# Fitting a minibinder to an HxlR-family regulator

The surface we are covering has a hydrophobic middle, built largely from helical leucines, and a rim rich in arginine and lysine. It belongs to an HxlR-family transcriptional regulator from a Streptomyces strain. Our binder has 92 residues, with two helices lying across this surface and a third reaching its edge.

Here is the target: MGRRRFAEFQKTGAPSDVLAKRLDVLVDEGLLCRRPYREPGKRIRHEYLPTEAGQDLLPILAALMAWGDQHRPTGRGPATFCIDEETGRPTRLAFTDGQRPVLESRRIRMLHHPEGGPCPTP

And here is the starting binder: DEEKIVELIVRALYKLAKFLGELFEFHKDNPEVAFIEALIYLERAFSIVLRFIKSKKNGKDDDKPFEKEFKELEKEFDEIEKNMEKEEEEEQ

A model of the two together, with the target as the first chain:
Amino acid sequence: MGRRRFAEFQKTGAPSDVLAKRLDVLVDEGLLCRRPYREPGKRIRHEYLPTEAGQDLLPILAALMAWGDQHRPTGRGPATFCIDEETGRPTRLAFTDGQRPVLESRRIRMLHHPEGGPCPTP
Amino acid sequence: DEEKIVELIVRALYKLAKFLGELFEFHKDNPEVAFIEALIYLERAFSIVLRFIKSKKNGKDDDKPFEKEFKELEKEFDEIEKNMEKEEEEEQ
């Protein structure tokens, strides 16, 4: 069960030729890679995986959304939050002077934050 | 002039942030898909900004093509948000 199949991206309604071109741009830029897979009795298909470079855009996304939450609030609270996949603990962006361990972005996942739910804090 | 361009970029960044929030809600059971789709739209927004910056460094003064691209991206966000709302209604 590939969660990153082409069909999953089609659920937002993008035409298949447009979607394929957009994913190809990310592959050509080195932000995604394709991984072949085959289910028994089916033709070979591909799933898409973030590369290290692609995963390292997570801090930019997190900063953008935090900026929007802070300076253009909707009244519904934060839309997402980030967790450390290994511990399940919420995280936030911070600068460091090198005195503390810095988590690698591949350990971080951005999740939907339910409207009116508690705001996780580190 | 320069203030109007900055205002356009800031508005586009807010619209992108809002759109990404809707995208993560839509894919709440598949956040890896939401992340990859977020990369698509981040790359598209960056591409417009970078081409605008290069255009200014080359001495070109016509901002209208970039204004049009930002507005078209915002329209695309609106269309996708409507489709996601429709899909959620069909799954009720």
């Amino acid at each position: 069960m590939g969660r990153r199949r082409f069909a999953e991206f089609q659920k937002t309604g993008a035409p298949s030729d447009v979607l394929a071109k957009r994913l190809d741009v990310l592959v050509d830029e080195g932000l995604l890679c394709r991984r072949p897979y085959r289910e028994p009795g089916k033709r070979i298909r591909h799933e898409y995986l973030p590369t290290e470079a692609g995963q390292d855009l997570l801090p930019i996304l997190a900063a953008l959304m935090a900026w929007g939450d802070q300076h253009r609030p909707t009244g519904r609270g934060p839309a997402t939050f980030c967790i450390d996949e290994e511990t399940g603990r919420p995280t936030r962006l911070a600068f460091t002077d090198g005195q503390r361990p810095v988590l690698e972005s591949r350990r971080i996942r951005m999740l939907h934050h339910p409207e009116g739910g508690p705001c996780p804090t580190p | 002039d320069e203030e109007k361009i900055v205002e356009l970029i800031v508005r586009a960044l807010y619209k992108l942030a809002k759109f990404l929030g809707e995208l993560f809600e839509f894919h709440k059971d598949n956040p890896e898909v939401a992340f990859i789709e977020a990369l698509i739209y981040l790359e598209r927004a960056f591409s417009i900004v970078l081409r605008f910056i290069k255009s200014k460094k080359n001495g070109k003064d016509d901002d209208k093509p970039f204004e049009k691209e930002f507005k078209e991206l915002e329209k695309e966000f609106d269309e996708i948000e409507k489709n996601m709302e429709k899909e959620e209604e069909e799954e009720q």

Every structure and outcome we discuss is computed, not measured. Each candidate carries replacements in the binder and is compared with the parent, the best design up to that point.

## 1. Leu13 and Glu25

The binder with p.Leu13Phe and p.Glu25Asp is predicted to match the parent, which we keep. On the first helix, Phe13 rests against target Leu64 just as leucine does. The shorter Asp25 stays against target His112 and adds a hydrogen bond, while binder Val10 loses target Trp67. An extra hydrogen bond, then, need not bring a net gain.

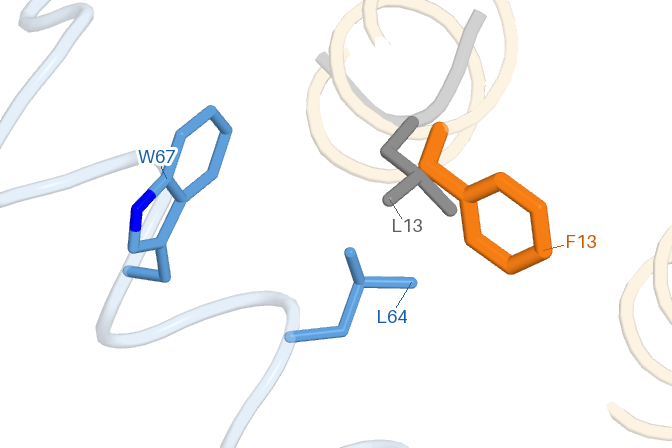
Here is p.Leu13Phe beside target Leu64 and Trp67, with the old side chain gray, the new one orange and target residues blue. Dashes in these pictures mark polar contacts in a single prediction; the text goes by what most predictions agree on, which may be fewer bonds.

## 2. Asp29, Val33 and Glu76

The next variant carries p.Asp29Tyr, p.Val33Tyr and p.Glu76Trp; predicted affinity falls far below the parent's. No reliable bound arrangement emerges, so we have only the old contacts. Asp29, in a loop, grazes target Arg3; Val33, on the second helix, nestles against target Glu8 and Phe9; and Glu76, on the third, forms a salt bridge with target Arg22. Crowding at 33 and loss of the bridge are both plausible causes.

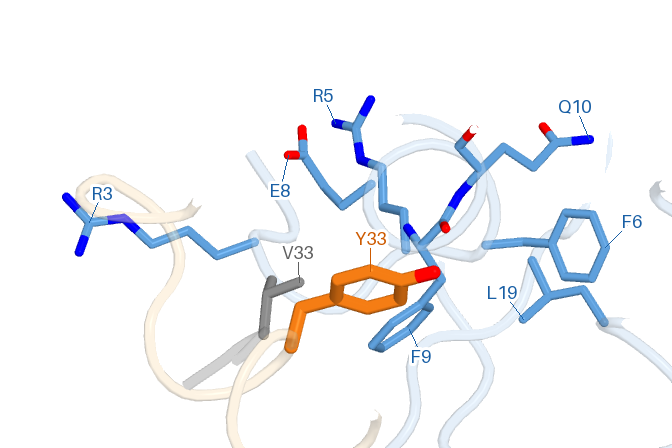
We see p.Val33Tyr laid onto the parent's pose, near target Arg3, Glu8 and Phe9.

## 3. Leu16, Glu32 and Arg44

After p.Leu16Asp, p.Glu32Asn and p.Arg44Ile, the binder is expected to lose affinity relative to the parent. Leu16 packs against target Leu64, which aspartate hardly reaches. Asn32 still touches target Arg4 but gives up the salt bridge. Ile44 removes a positive charge near target Arg22 and packs against it instead. That sounds helpful, but any benefit is apparently outweighed.

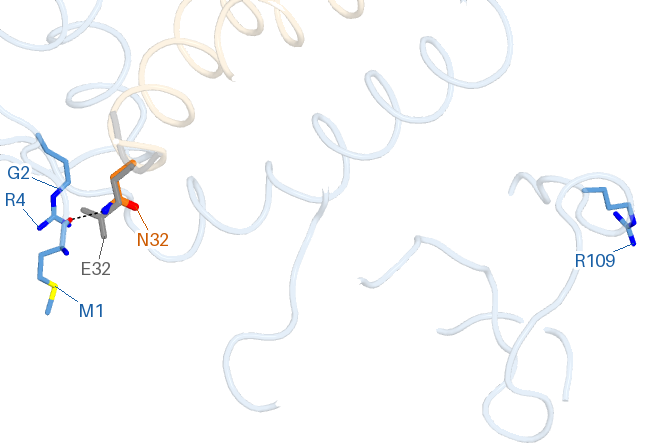
This view shows p.Glu32Asn with target Met1, Gly2, Arg4 and Arg109.

## 4. Glu22, Glu25 and Glu76

With p.Glu22Arg, p.Glu25Ser and p.Glu76Trp, modelled affinity sinks below the parent's. Two salt bridges go: binder Glu22 to target Arg76, and binder Glu76 to target Arg22. The new arginine finds no lasting partner, the tryptophan settles on target Val18, and Ser25 leaves target His112 to brush Thr80. Binder Glu43 picks up a bridge to target Arg22, seemingly without making up the difference.

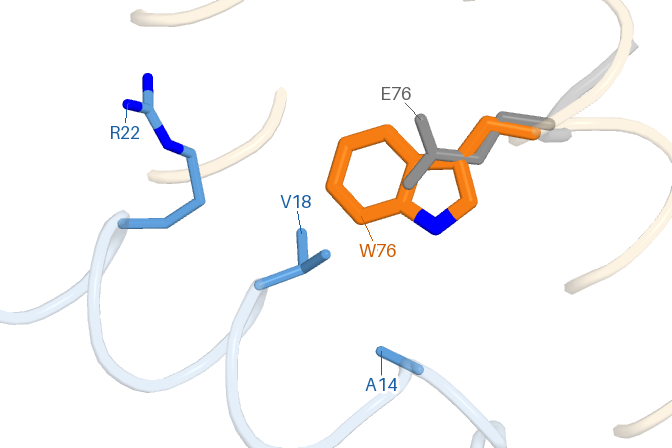
Here p.Glu76Trp appears with target Ala14, Val18 and Arg22.

## 5. Phe24, Lys28 and Val33

The binder with p.Phe24Thr, p.Lys28His and p.Val33Tyr is predicted to underperform the parent badly, with no dependable placement on the target. In the parent, Phe24 covers target Thr80 and Met110, and Lys28 leans on target His112. Threonine offers much less surface than a phenyl ring, and tyrosine at 33 again may simply not fit.

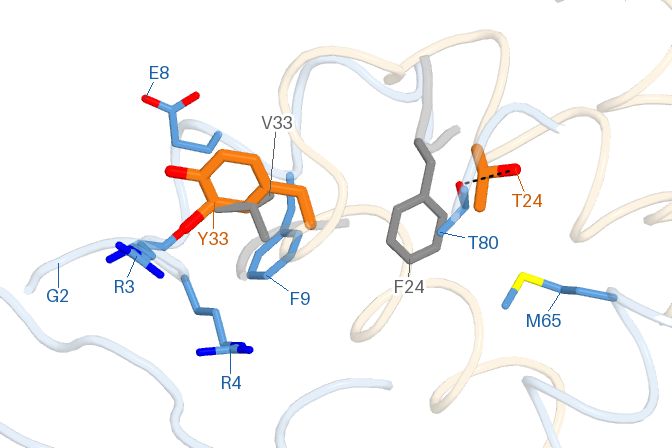
We see p.Val33Tyr and p.Phe24Thr, with target residues including Glu8, Phe9, Met65 and Thr80.

## 6. Leu20, Val33 and Glu87

Now take p.Leu20Gln, p.Val33Lys and p.Glu87Asp; computed affinity drops steeply, and the binding mode is again unresolved. Glutamine puts a polar group where Leu20 meets target Met65, while Glu87 has only a glancing contact with target Lys11 to lose. Longer side chains at 33 keep accompanying large losses, which suggests a tight space, though none is tested alone.

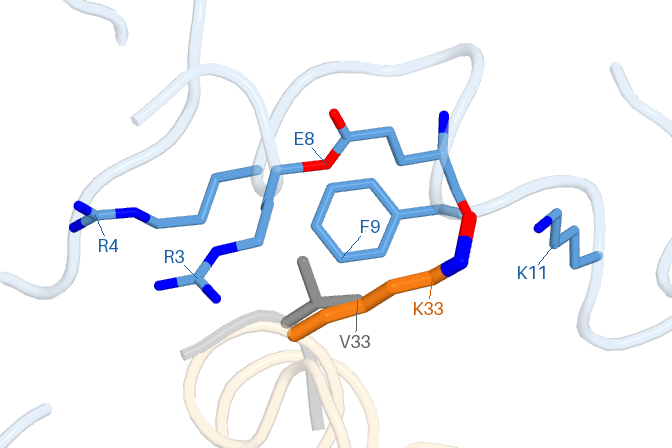
This is p.Val33Lys among target Arg3, Arg4, Glu8, Phe9 and Lys11.

## 7. Leu16 and Gly21

After p.Leu16Gln and p.Gly21Trp, the binder shows a predicted loss against the parent. Gln16 still packs against target Leu64. Trp21 lies on target Arg76 and Ala79, where glycine only skirts Met65 and Ala79. Added contact is evidently not enough. Both polar replacements at 16 come with losses, so I infer a preference for hydrocarbon there, although the tryptophan could also be costly.

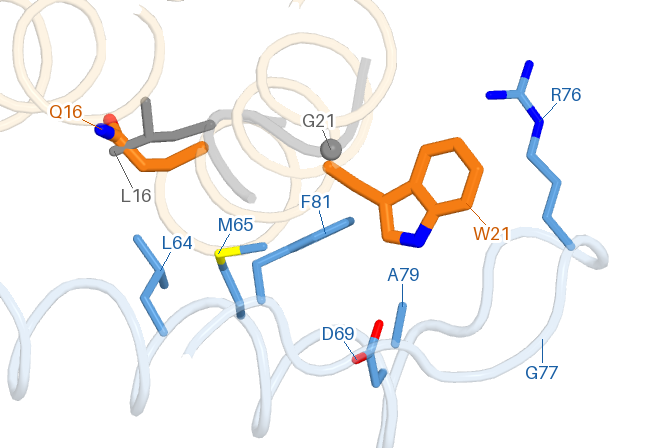
Here are p.Gly21Trp and p.Leu16Gln, with target residues including Leu64, Met65, Arg76 and Ala79.

## 8. Phe26 and Arg44

The variant with p.Phe26Glu and p.Arg44Asp sinks far below the parent in predicted affinity and yields no trustworthy complex. On charge alone, you might like acids near target Lys11 and Arg22. But Phe26, on the first helix, lays its ring against target Lys11 and Thr12, and glutamate probably cannot replace that packing. Aspartate is also a poor helix former.

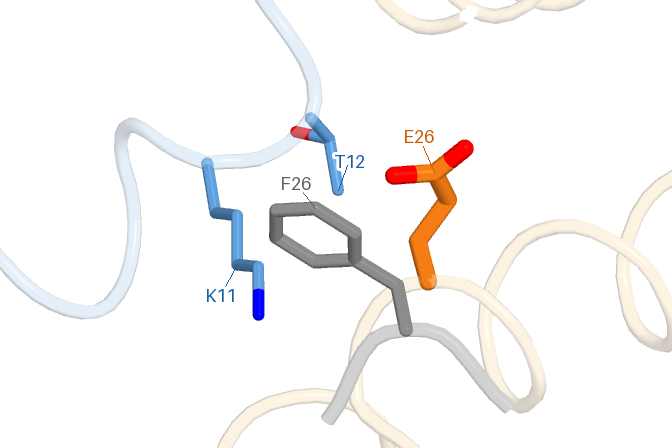
This close-up shows p.Phe26Glu with target Lys11 and Thr12.

## 9. Glu32 and Glu87

The binder with p.Glu32Gln and p.Glu87Gln is predicted to outbind the parent, and becomes our new parent. Gln32 loses the salt bridge to target Arg4 but keeps the packing and also reaches target Arg109. Gln87, on the third helix, only grazes target Lys11, as glutamate does. Binder Asn30 gains contact with target Gly2. The wider packing may help, but we cannot divide the credit.

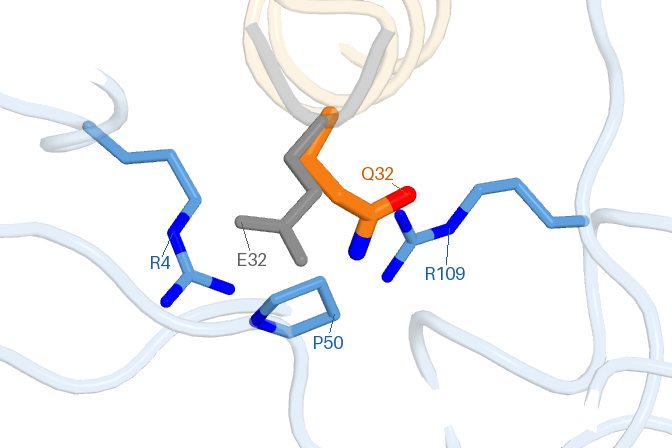
We see p.Glu32Gln with target Arg4, Pro50 and Arg109.

## 10. Glu25 and Ile80

This variant has p.Glu25Arg and p.Ile80Leu; modelled affinity increases over the parent's, and we carry both forward. Arg25 keeps the contact with target His112 despite the reversed charge. On the third helix, Leu80 trades isoleucine's packing on target Thr12 for light touches along Thr12, Gly13 and Ala14. Binder Glu37 gains packing on that threonine, while binder Asn30 loses a hydrogen bond to the backbone of target Arg3. These contacts do not clearly explain the gain.

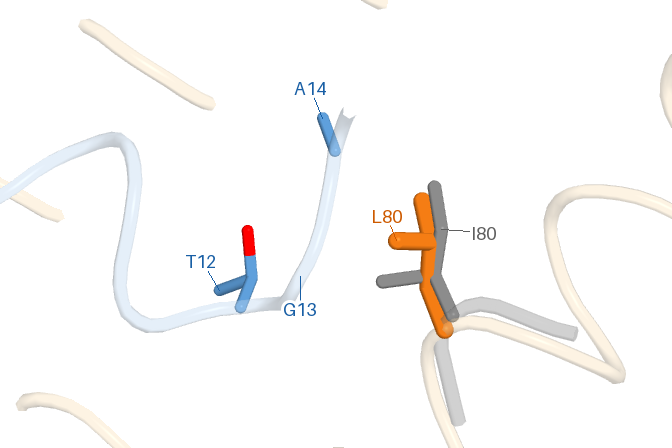
Here p.Ile80Leu appears beside target Thr12, Gly13 and Ala14.

## 11. Glu37 and Glu76

After p.Glu37Arg and p.Glu76Gln, the binder is expected to lose affinity, so the parent stays. On the second helix, Arg37 reproduces glutamate's packing on target Phe9 and Thr12, and its hydrogen bond to Thr12. Gln76, however, has no stable partner in place of the salt bridge to target Arg22. Every candidate that removes this acid fares worse, which points to the bridge, though added positive charge at 37 may contribute.

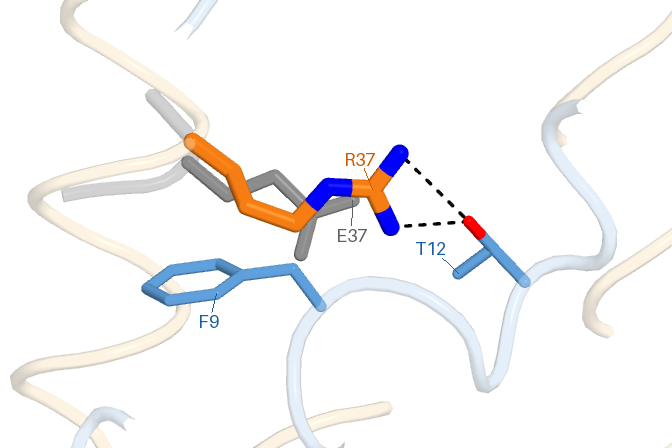
This view shows p.Glu37Arg with target Phe9 and Thr12.

## 12. Leu20, Gln32 and Arg44

With p.Leu20Ile, p.Gln32Glu and p.Arg44Ala, predicted affinity rises above the parent's, and all three are kept. Ile20 preserves hydrophobic contact with target Met65. The restored Glu32 touches target Arg4 and Arg109, now forming a salt bridge with Arg109. Ala44 scarcely meets target Arg22, but it removes a like charge and suits a helix. Binder Leu80 also settles onto target Gly13 and Ala14.

Charge relief is a reasonable inference, with a caution: isoleucine and aspartate at 44 also remove the positive charge, and both appear in losing combinations.

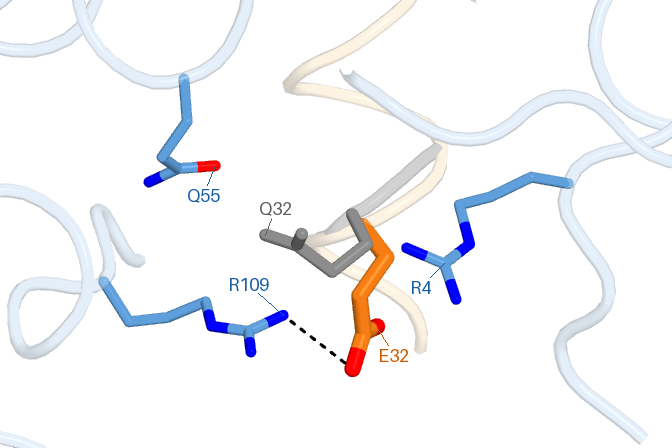
We see p.Gln32Glu with target Arg4, Gln55 and Arg109.

## 13. Ala17, Phe26 and Glu37

The binder with p.Ala17Gly, p.Phe26Leu and p.Glu37Met is predicted to underperform the parent by a wide margin. Gly17 loses alanine's packing on target Leu64 and may loosen the first helix. Leu26 only skims target Lys11 and Thr12, where the ring packs properly. Met37 extends from target Phe9 to Thr12 and Leu19, without rescuing the design. Both replacements of Phe26 accompany large losses, suggesting that the ring matters.

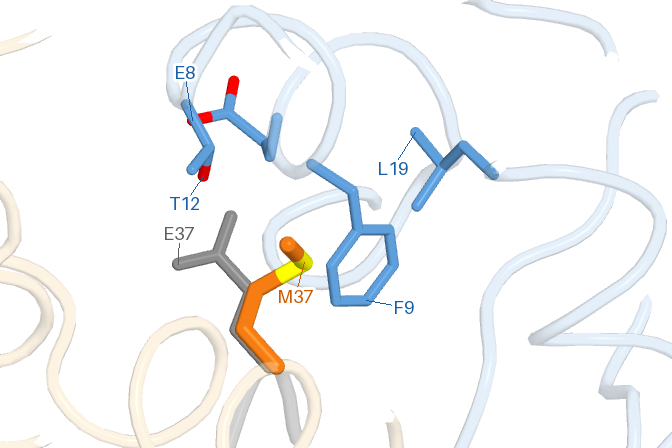
Here is p.Glu37Met among target Glu8, Phe9, Thr12 and Leu19.

## 14. Phe24 and Leu39

Next come p.Phe24Tyr and p.Leu39Ile; computed affinity roughly matches the parent's, and neither is adopted. Tyr24 covers the same target strand residues as phenylalanine: Thr80, Met110, Leu111 and His112. On the second helix, Ile39 keeps target Leu57 and exchanges Gly54 for Leu26. Binder Ile36 and Glu43 lose target Tyr48 and Val25, respectively, at no evident net cost.

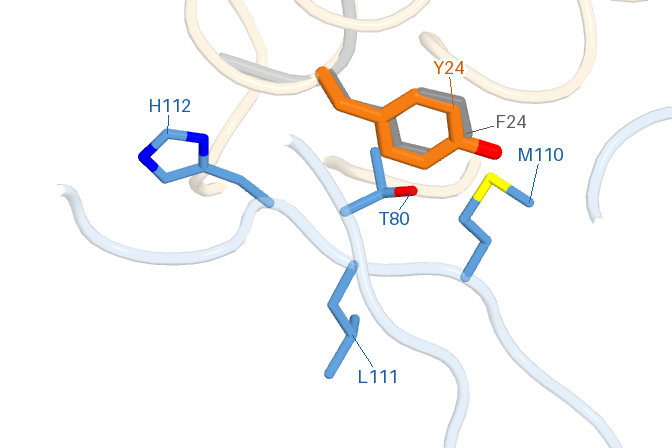
This is p.Phe24Tyr with target Thr80, Met110, Leu111 and His112.

## 15. Phe24 and Pro31

After p.Phe24Tyr and p.Pro31Glu, we predict parity with the parent, which stays. Tyrosine again preserves the ring's contacts, and Glu31, at the start of the second helix, touches target Leu111 as proline does. Binder Glu32 switches its salt bridge from target Arg109 to Arg4, so either partner seems to serve.

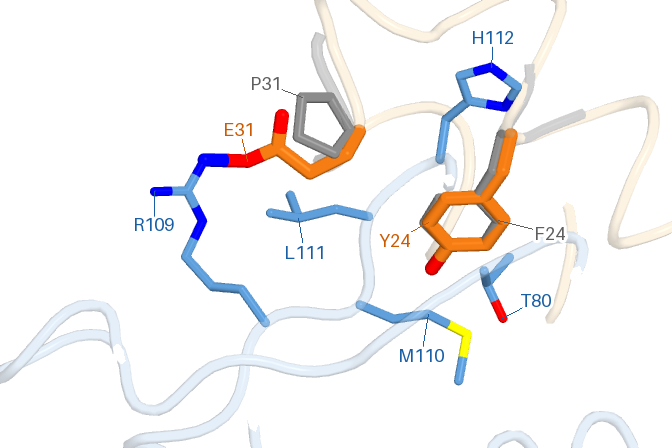
We see p.Phe24Tyr and p.Pro31Glu with target Thr80 and Arg109 through His112.

## 16. Ala17 and Lys28

With p.Ala17Ser and p.Lys28Ser, modelled affinity stays about level, and we keep the parent. Ser17 holds alanine's contact with target Leu64, and Ser28 holds lysine's with target His112. Unlike glycine, serine retains a side-chain carbon, which may be all that position 17 needs.

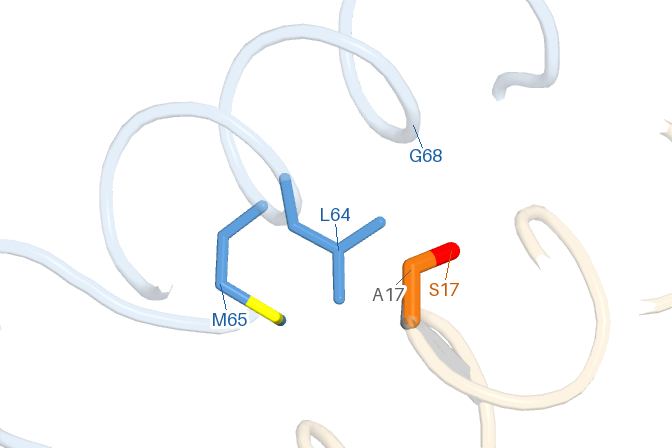
Here p.Ala17Ser appears with target Leu64, Met65 and Gly68.

## What this target wants

Our best design is candidate 12, predicted to bind far better than the start, with a confidently modelled interface. It differs from the start by p.Leu20Ile, p.Glu25Arg, p.Arg44Ala, p.Ile80Leu and p.Glu87Gln, and its Gln87 makes a hydrogen bond to the backbone of target Lys11.

Its sequence is: DEEKIVELIVRALYKLAKFIGELFRFHKDNPEVAFIEALIYLEAAFSIVLRFIKSKKNGKDDDKPFEKEFKELEKEFDELEKNMEKQEEEEQ

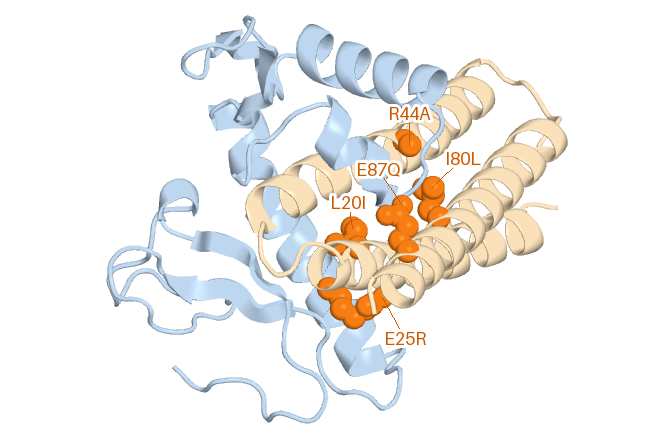
This is the whole final complex, with the target pale blue, the binder pale orange and side chains that differ from the start as orange spheres.

Remembering that replacements always come in groups, what do the predictions favor? In the middle, they favor hydrophobic packing: binder positions 13, 16 and 20 against target Leu64 and Met65, with a small side chain at 17. Binder Phe35, Ile36, Ala38, Ile40 and Leu42, never varied, join a branched hydrophobe at 39 to cover target Phe9, Leu26, Pro50, Leu57 and Leu61.

Around that core, they favor an aromatic ring at binder 24 on the target's strands, phenylalanine at 26 against target Lys11 and Thr12, and compact valine at 33. At the rim, they favor glutamate at binder 76 facing target Arg22, alanine at 44 nearby, and glutamate or glutamine at 32 toward target Arg4 and Arg109. Binder positions 25, 28 and 31 look more forgiving.

The predictions argue against long or bulky side chains at binder 33, polar ones at 16 or 20, glycine at 17, and giving up either ring or the acid at 76.